Mutating a minibinder against an anti-sigma factor antagonist

A phenylalanine sits at the end of a helix on the target, an anti-sigma factor antagonist from Streptosporangiales. Its ring belongs to a largely helical site where leucine, valine and isoleucine mix with histidines and charged side chains.

The target sequence: MTSDQALSISLGLQGPCVIARLTGDFDFGSAAEVRDRVTKALDLTQPPLLVIDMQAVSVCDSSGLSVLVYLHKAVTASGGKLLLSGLNGRCKHLFAITALDKFFDIRSTAELAIAELNEPGNSPPYTG

The starting binder, 71 residues long: MNIEDVEDIKVFEIDGDYMFAYMKFNGKYTLSLYYEEDGEEIVEEKEVEEVKSFEELRRIAKEFKEKVKNR

The two are predicted to dock like this:
């Protein structure tokens, strides 16, 4: 059974990039709040550029993974880009076994992900 | 690999040492198993039918684990 510990969400904006830093248990008890708050924050940039930092996430379950997939789909549908950072331990193994590491762009640190998204020309091109 | 084709993710453990993922991708369900043996990571997967209850999924996962361990 996963721990039912509260998750802390820190949302920020650095240039055109929304940064969501998650701390604690990203599981069935916190997944909906993460989804709702991050989705709302995606309205701050066009196209949405999002970094989700999981460095301080100790537990992730099916609900947390489903939220990450949802956010990826939402960002992609809006022509944006999502990078994950700080995958470690158990969370990294969950991504490998689900093969989600093939669907997400993952960087070792949030700082690297942010720098990449803030480079000119990293925004997805608009095509009609 | 298209993220739009990923659905219905369930991850869980059996006996603390065997990690499973049950996932719908591109209309098909896959059950995957991860564990470590002798310092080597083992990843196995198979296509399965849709499973509606977690108890049945755990039973299928235990069977899969035993088959993999006994090869």

That phenylalanine is the target's F103, and the binder meets it with M1, I3 and V6 from its opening loop, plus F25 from its second strand. Three binder strands cover much of the remaining site. All structures and outcomes here are computed rather than measured, so real binding may differ. Each round mutates the template, meaning the best binder so far.

Is I3→L + Y34→L a help, a hindrance, or neither for binding the target? Result: a predicted hindrance. In the template, loop residue I3 nestles against the target's V69, H72, K73 and F103, while Y34 on the third strand covers the target's H93 and I97. Leucine branches differently from isoleucine and may fit position 3 poorly, but the variant has no reliable pose to confirm this.

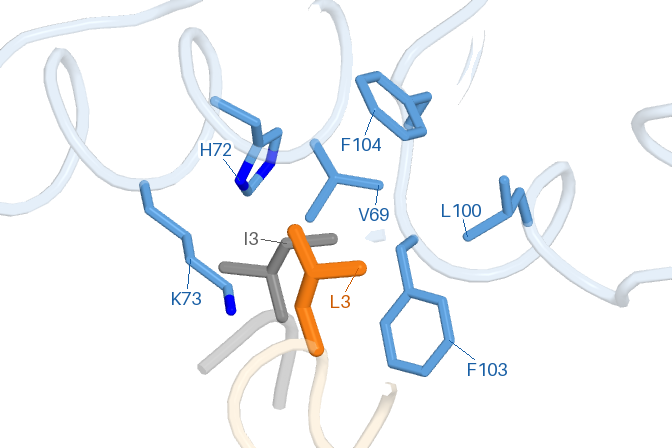
I3→L, with the old side chain gray, the new one orange, and target residues including V69, H72 and F103 blue. Dashes in these pictures mark polar contacts in a single prediction; the discussion ignores those that don't recur across predictions.

How would binding shift if the binder took on N2→F + I9→D? Result: it would likely weaken sharply. The binder's N2 only grazes target F103, but I9 on the first strand lies against the target's L65 and L100. The new arrangement is uncertain, though burying a charged aspartate between leucines is a plausible cost.

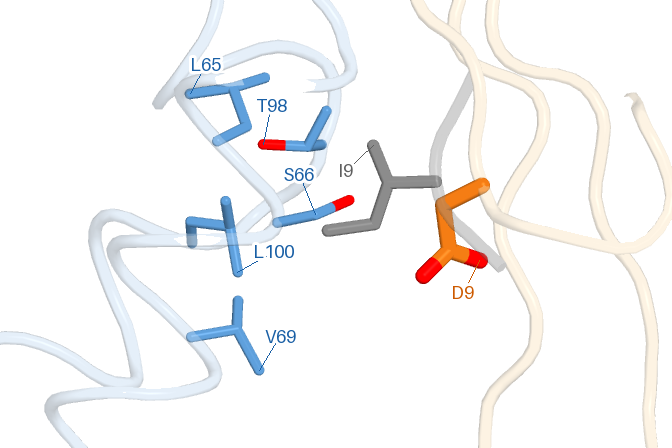
I9→D, overlaid on the template's pose, near target L65 and L100.

Does the I3→H + M19→H + L33→I variant bind more tightly than the template? Result: no, predicted binding is far weaker. Binder M19, on the second strand, rests on the target's R90, H93, L94 and I97, whereas L33 hardly reaches the target. Polar histidines replace two greasy contact residues, which may explain why no convincing complex emerges.

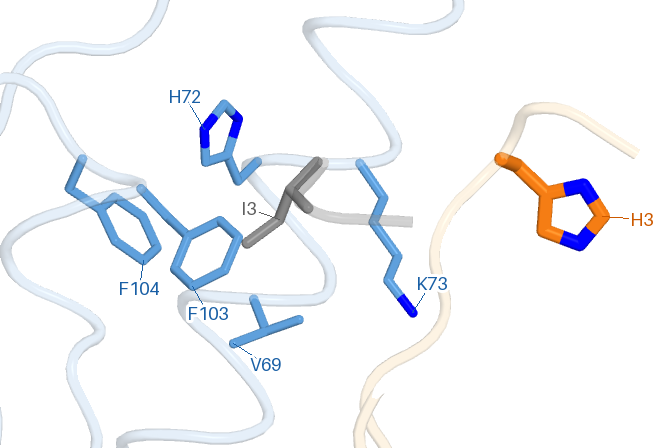
I3→H, overlaid on the template's pose, near target V69, H72 and F103.

What is the verdict on I3→V + M19→H + M23→R? Result: a hindrance, by prediction. The binder loses a carbon at position 3, turns polar at 19, and gains a charge at second-strand position 23, where methionine touches target T98. Without a dependable pose, any of these could be responsible.

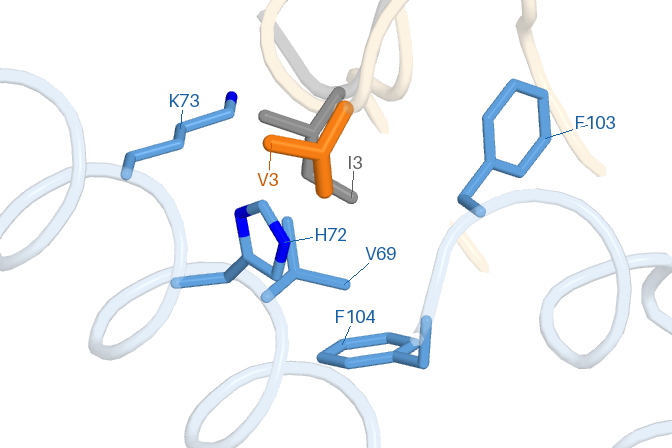
I3→V beside target V69, H72, K73 and F103.

What would M19→A + E36→Y do to binding? Result: it would likely weaken. The binder's E36, on the third strand, has no lasting contact with the target. The variant's placement is unclear, but alanine at 19 is probably too short to cover the target's L94 and I97 as methionine does.

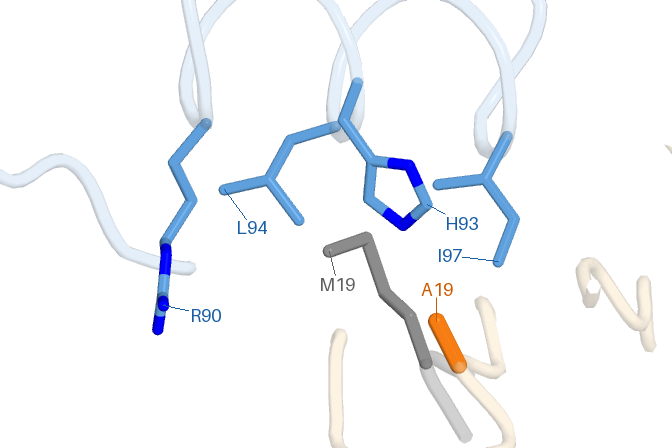
M19→A beside target R90, H93, L94 and I97.

Does I9→V bind more tightly than the template? Result: no, modelled binding is weaker. Valine keeps the branched, nonpolar character of isoleucine with one carbon fewer. In this template it may reach the target's L65 and L100 less well, although the complex is too uncertain to show it.

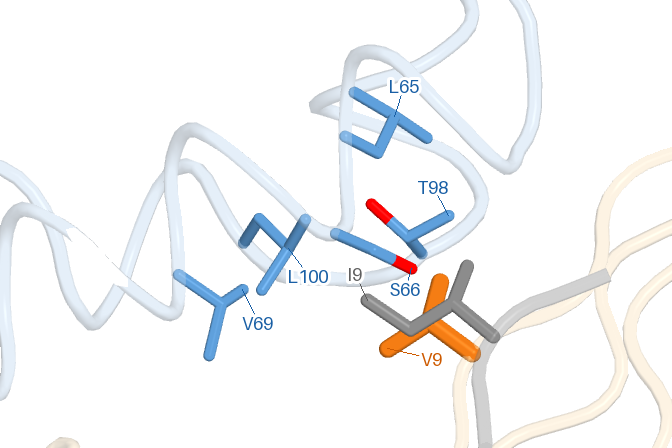
I9→V beside target L65, T98 and L100.

Is M19→S + A21→M + M23→Y a help, a hindrance, or neither? Result: a large predicted hindrance. All three sit on the second strand, with the small A21 close against the target's I97 and T98. No trustworthy pose results. Added bulk at 21 and 23 could crowd the target's helix, while serine at 19 gives up nonpolar surface.

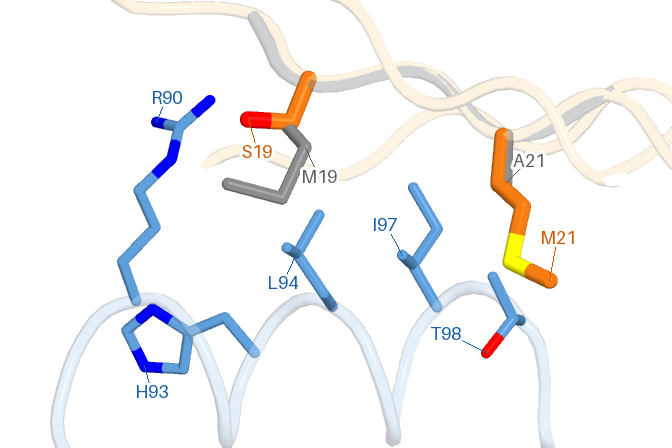
A21→M + M19→S, overlaid on the template's pose, near target L94, I97 and T98.

How would binding shift with I3→V + E7→W? Result: it would probably weaken a great deal. Binder E7, on the first strand, merely brushes target K73. Tryptophan adds bulk and removes a negative charge near that lysine, while valine trims the loop's contact with target F103. Either might matter, and the new contacts cannot be read reliably.

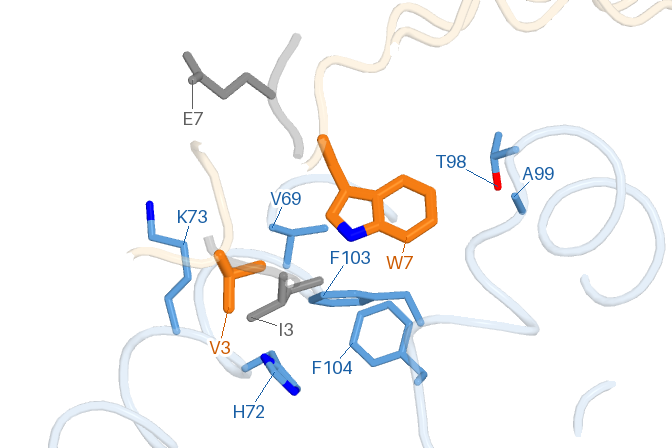
I3→V + E7→W with target V69, K73, T98 and F103.

Does the I9→E variant hold the target more tightly? Result: no, it is expected to bind far more weakly. This lone mutation puts a carboxylate where isoleucine meets the target's L65 and L100, and the binder finds no clear placement. Leucines presumably offer the charge nothing in return for the water it must shed.

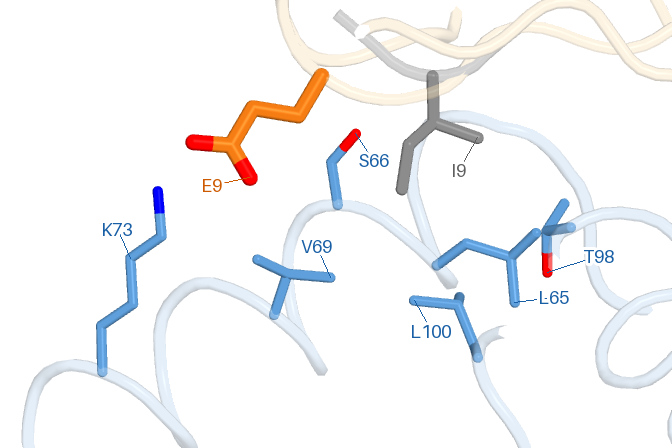
I9→E, overlaid on the template's pose, near target L65, V69 and L100.

Does E4→D + V11→I + R58→L help, hinder, or neither? Result: it is predicted to hinder greatly. Binder V11, on the first strand, fits among the target's D61, S62, L65 and L94, with a backbone hydrogen bond to S62. An extra carbon might disturb that fit, but the pose is unresolved. The binder's E4 also shortens beside target K73, and its helix changes at R58, which has no steady target contact.

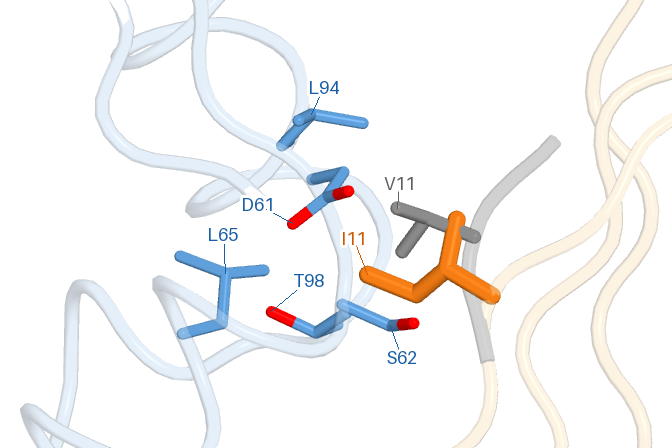
V11→I among target D61, S62, L65 and L94.

How would binding respond to V11→F + S32→F? Result: it would likely fall steeply. Large rings replace the compact V11 and the third strand's S32, which touches target I97. Crowding is a reasonable inference, with no firm structure to check it against.

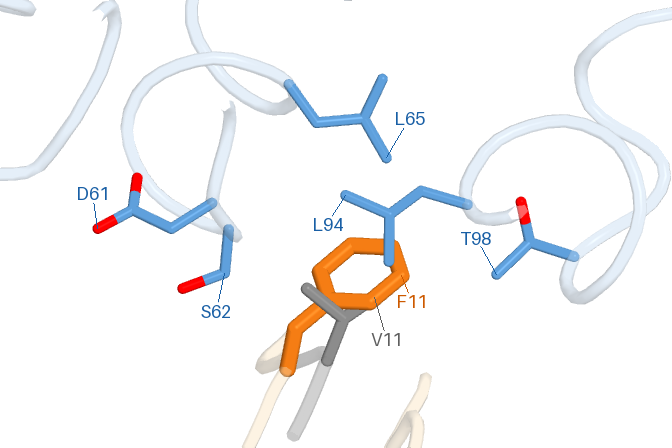
V11→F among target D61, S62, L65 and L94.

Does Y34→L + E47→K bind more tightly than the template? Result: no, predicted binding is essentially unchanged. Leucine keeps tyrosine's contacts with the target's H93 and I97. On the binder's fourth strand, position 47 stays out of contact and E41 now touches target H93. The variant is not kept, but it suggests that I3→L is the costlier half of the first round.

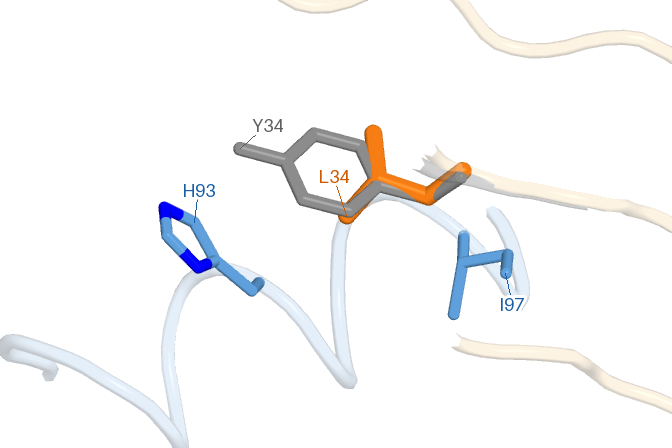
Y34→L beside target H93 and I97.

What is the verdict on E4→Y + V6→I + Y34→H? Result: a major hindrance in the prediction. Binder E4 leans on target K73, and binder V6 makes a backbone hydrogen bond to that lysine while touching the target's V69 and F103. Enlarging both may displace the loop, though the pose is doubtful and the histidine at 34 could contribute.

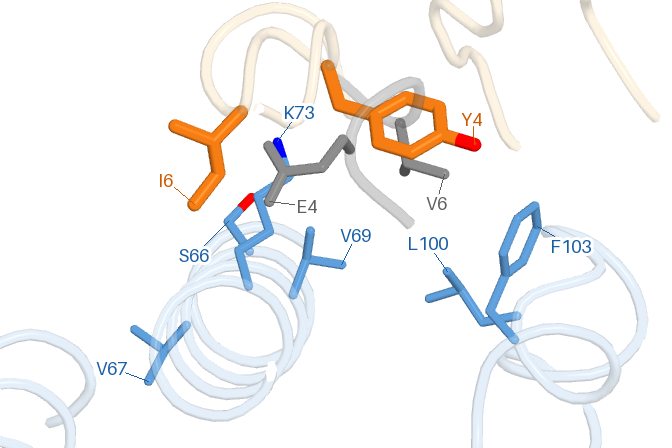
V6→I + E4→Y, overlaid on the template's pose, near target V69, K73 and F103.

How would binding shift if the binder took on E13→M? Result: it would likely weaken. The first strand's E13 forms a salt bridge with target R90. The variant cannot be placed with confidence, but neutral methionine cannot supply that charge pairing, which probably explains the loss.

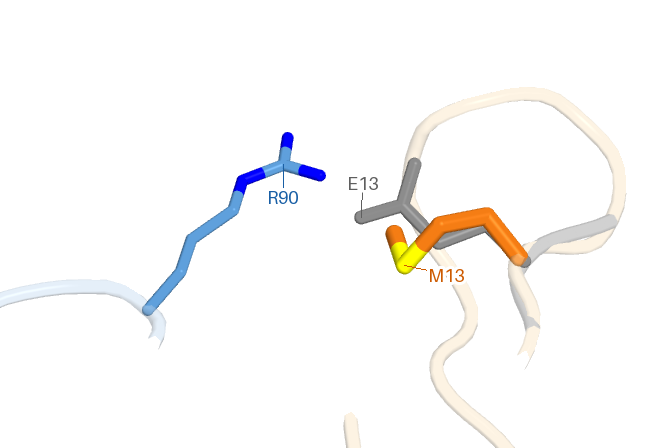
E13→M beside target R90.

Does M1→P + Y34→S bind more tightly than the template, still the starting design? Result: yes, it is predicted to bind more tightly. Proline keeps the contact with target F103 and adds one with K102. Serine still touches target I97 and makes a hydrogen bond to H93, where tyrosine simply rested. Either gain may be responsible, even as binder M23 slips away from target T98. Both mutations enter the template.

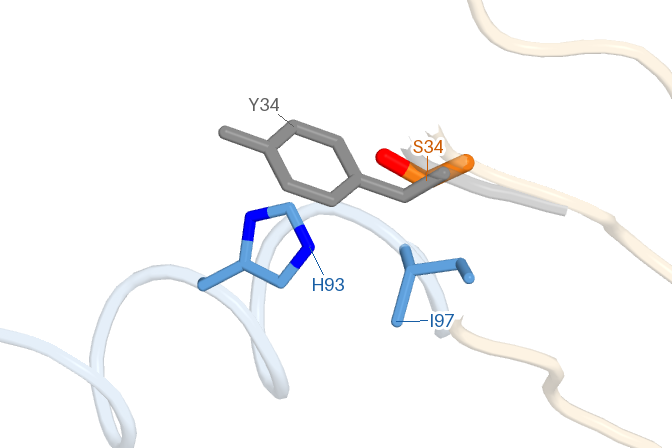
Y34→S beside target H93 and I97.

Is M23→V a help, a hindrance, or neither? Result: a predicted help. Methionine now only skims target T98, and valine restores the contact. Its short, branched side chain suits a strand and probably presents a firmer surface than flexible methionine. The mutation is carried forward.

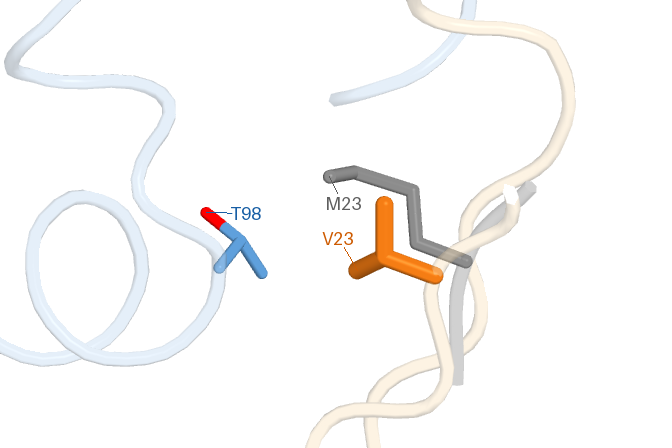
M23→V beside target T98.

What would E13→D do to binding? Result: it would likely weaken. Aspartate keeps the negative charge but is one carbon shorter, and the salt bridge to target R90 disappears. Together with the methionine variant, this suggests that the position needs both charge and reach. The template keeps E13.

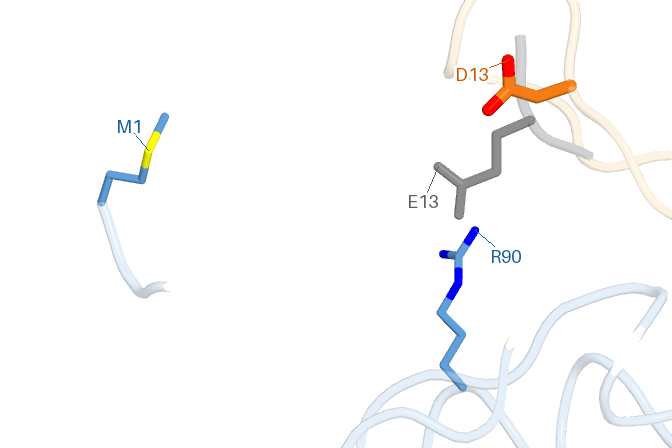
E13→D with the target's R90 and M1.

Does I9→V + I14→L + M19→L bind more tightly than the template? Result: yes, modelled binding is tighter. Binder V9 retains the target's L65 and L100 and adds T98. Binder L19 meets the target's H93 as well as L94 and I97, the pair that methionine touches in this template, while position 14 makes no steady contact either way. Since I9→V alone fares worse in the starting design, its effect may depend on the surrounding mutations. All three are kept, and none can take sole credit.

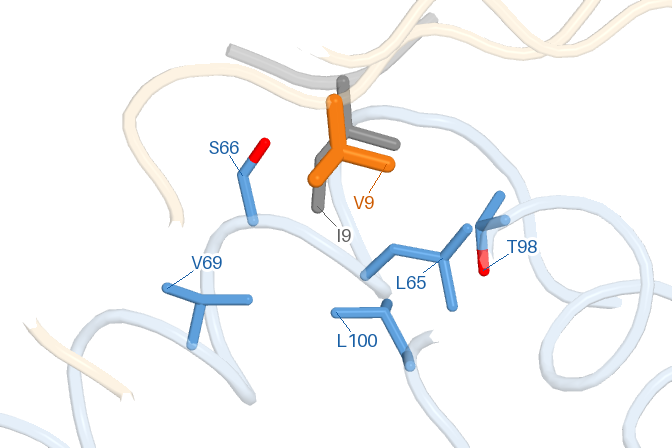
I9→V beside target L65, T98 and L100.

Is N2→D + I3→V + E41→Y a help, a hindrance, or neither? Result: a large predicted hindrance. Position 2 still only grazes target F103, but valine at 3 loses the target's V69 and F104, and tyrosine at 41 loses glutamate's hydrogen bond to target H93. A new hydrogen bond from binder S32 to the backbone of target I97 apparently does not compensate, and the template stands.

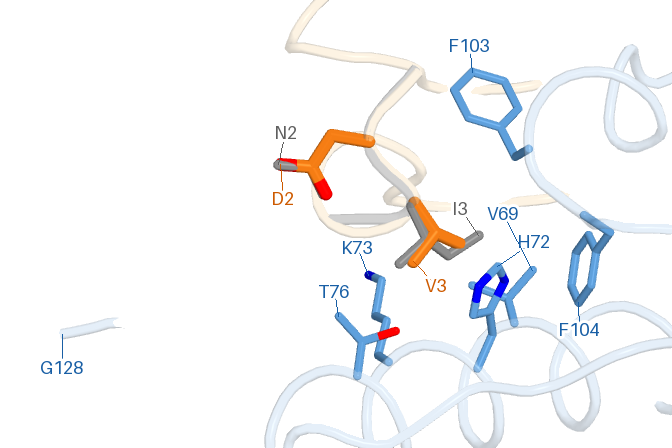
I3→V + N2→D near target V69, H72, F103 and F104.

The best design overall carries M1→P + I9→V + I14→L + M19→L + M23→V + Y34→S. It is predicted to bind far better than the start, with a confidently modelled interface.

Its sequence: PNIEDVEDVKVFELDGDYLFAYVKFNGKYTLSLSYEEDGEEIVEEKEVEEVKSFEELRRIAKEFKEKVKNR

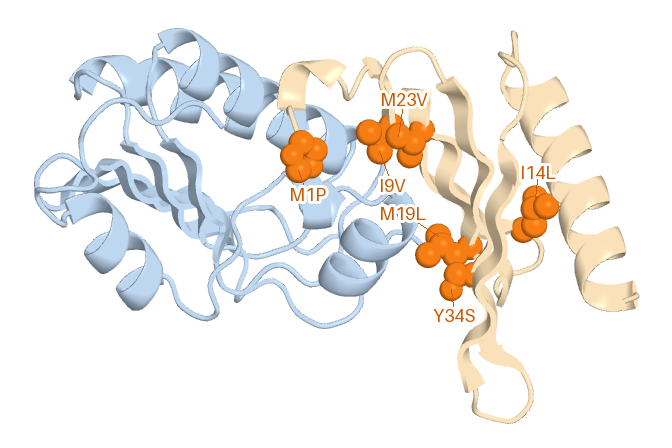
The final complex, with the target pale blue, the binder pale orange, and side chains that differ from the start as orange spheres.

For this target, the predictions favor closely fitted nonpolar side chains. The binder's P1, I3, V6 and F25 gather around target F103, and isoleucine looks the safest choice at 3, although every replacement comes with other mutations. Along the strands, the binder's V9, V11, L19, A21 and V23 cover the target's L65, L94, I97, T98 and L100 with small or medium aliphatic groups. Backbone hydrogen bonds tie binder positions 6 and 11 to the target's K73 and S62.

The favored polar partners are glutamate at 13 for target R90, and serine at 34 with glutamate at 41 for target H93. The predictions argue most directly against an acid at 9 and against shortening or neutralizing E13. More tentatively, because the mutations come in groups, they discourage polar or tiny residues at 19 and extra bulk at 6, 11, 21 and 32.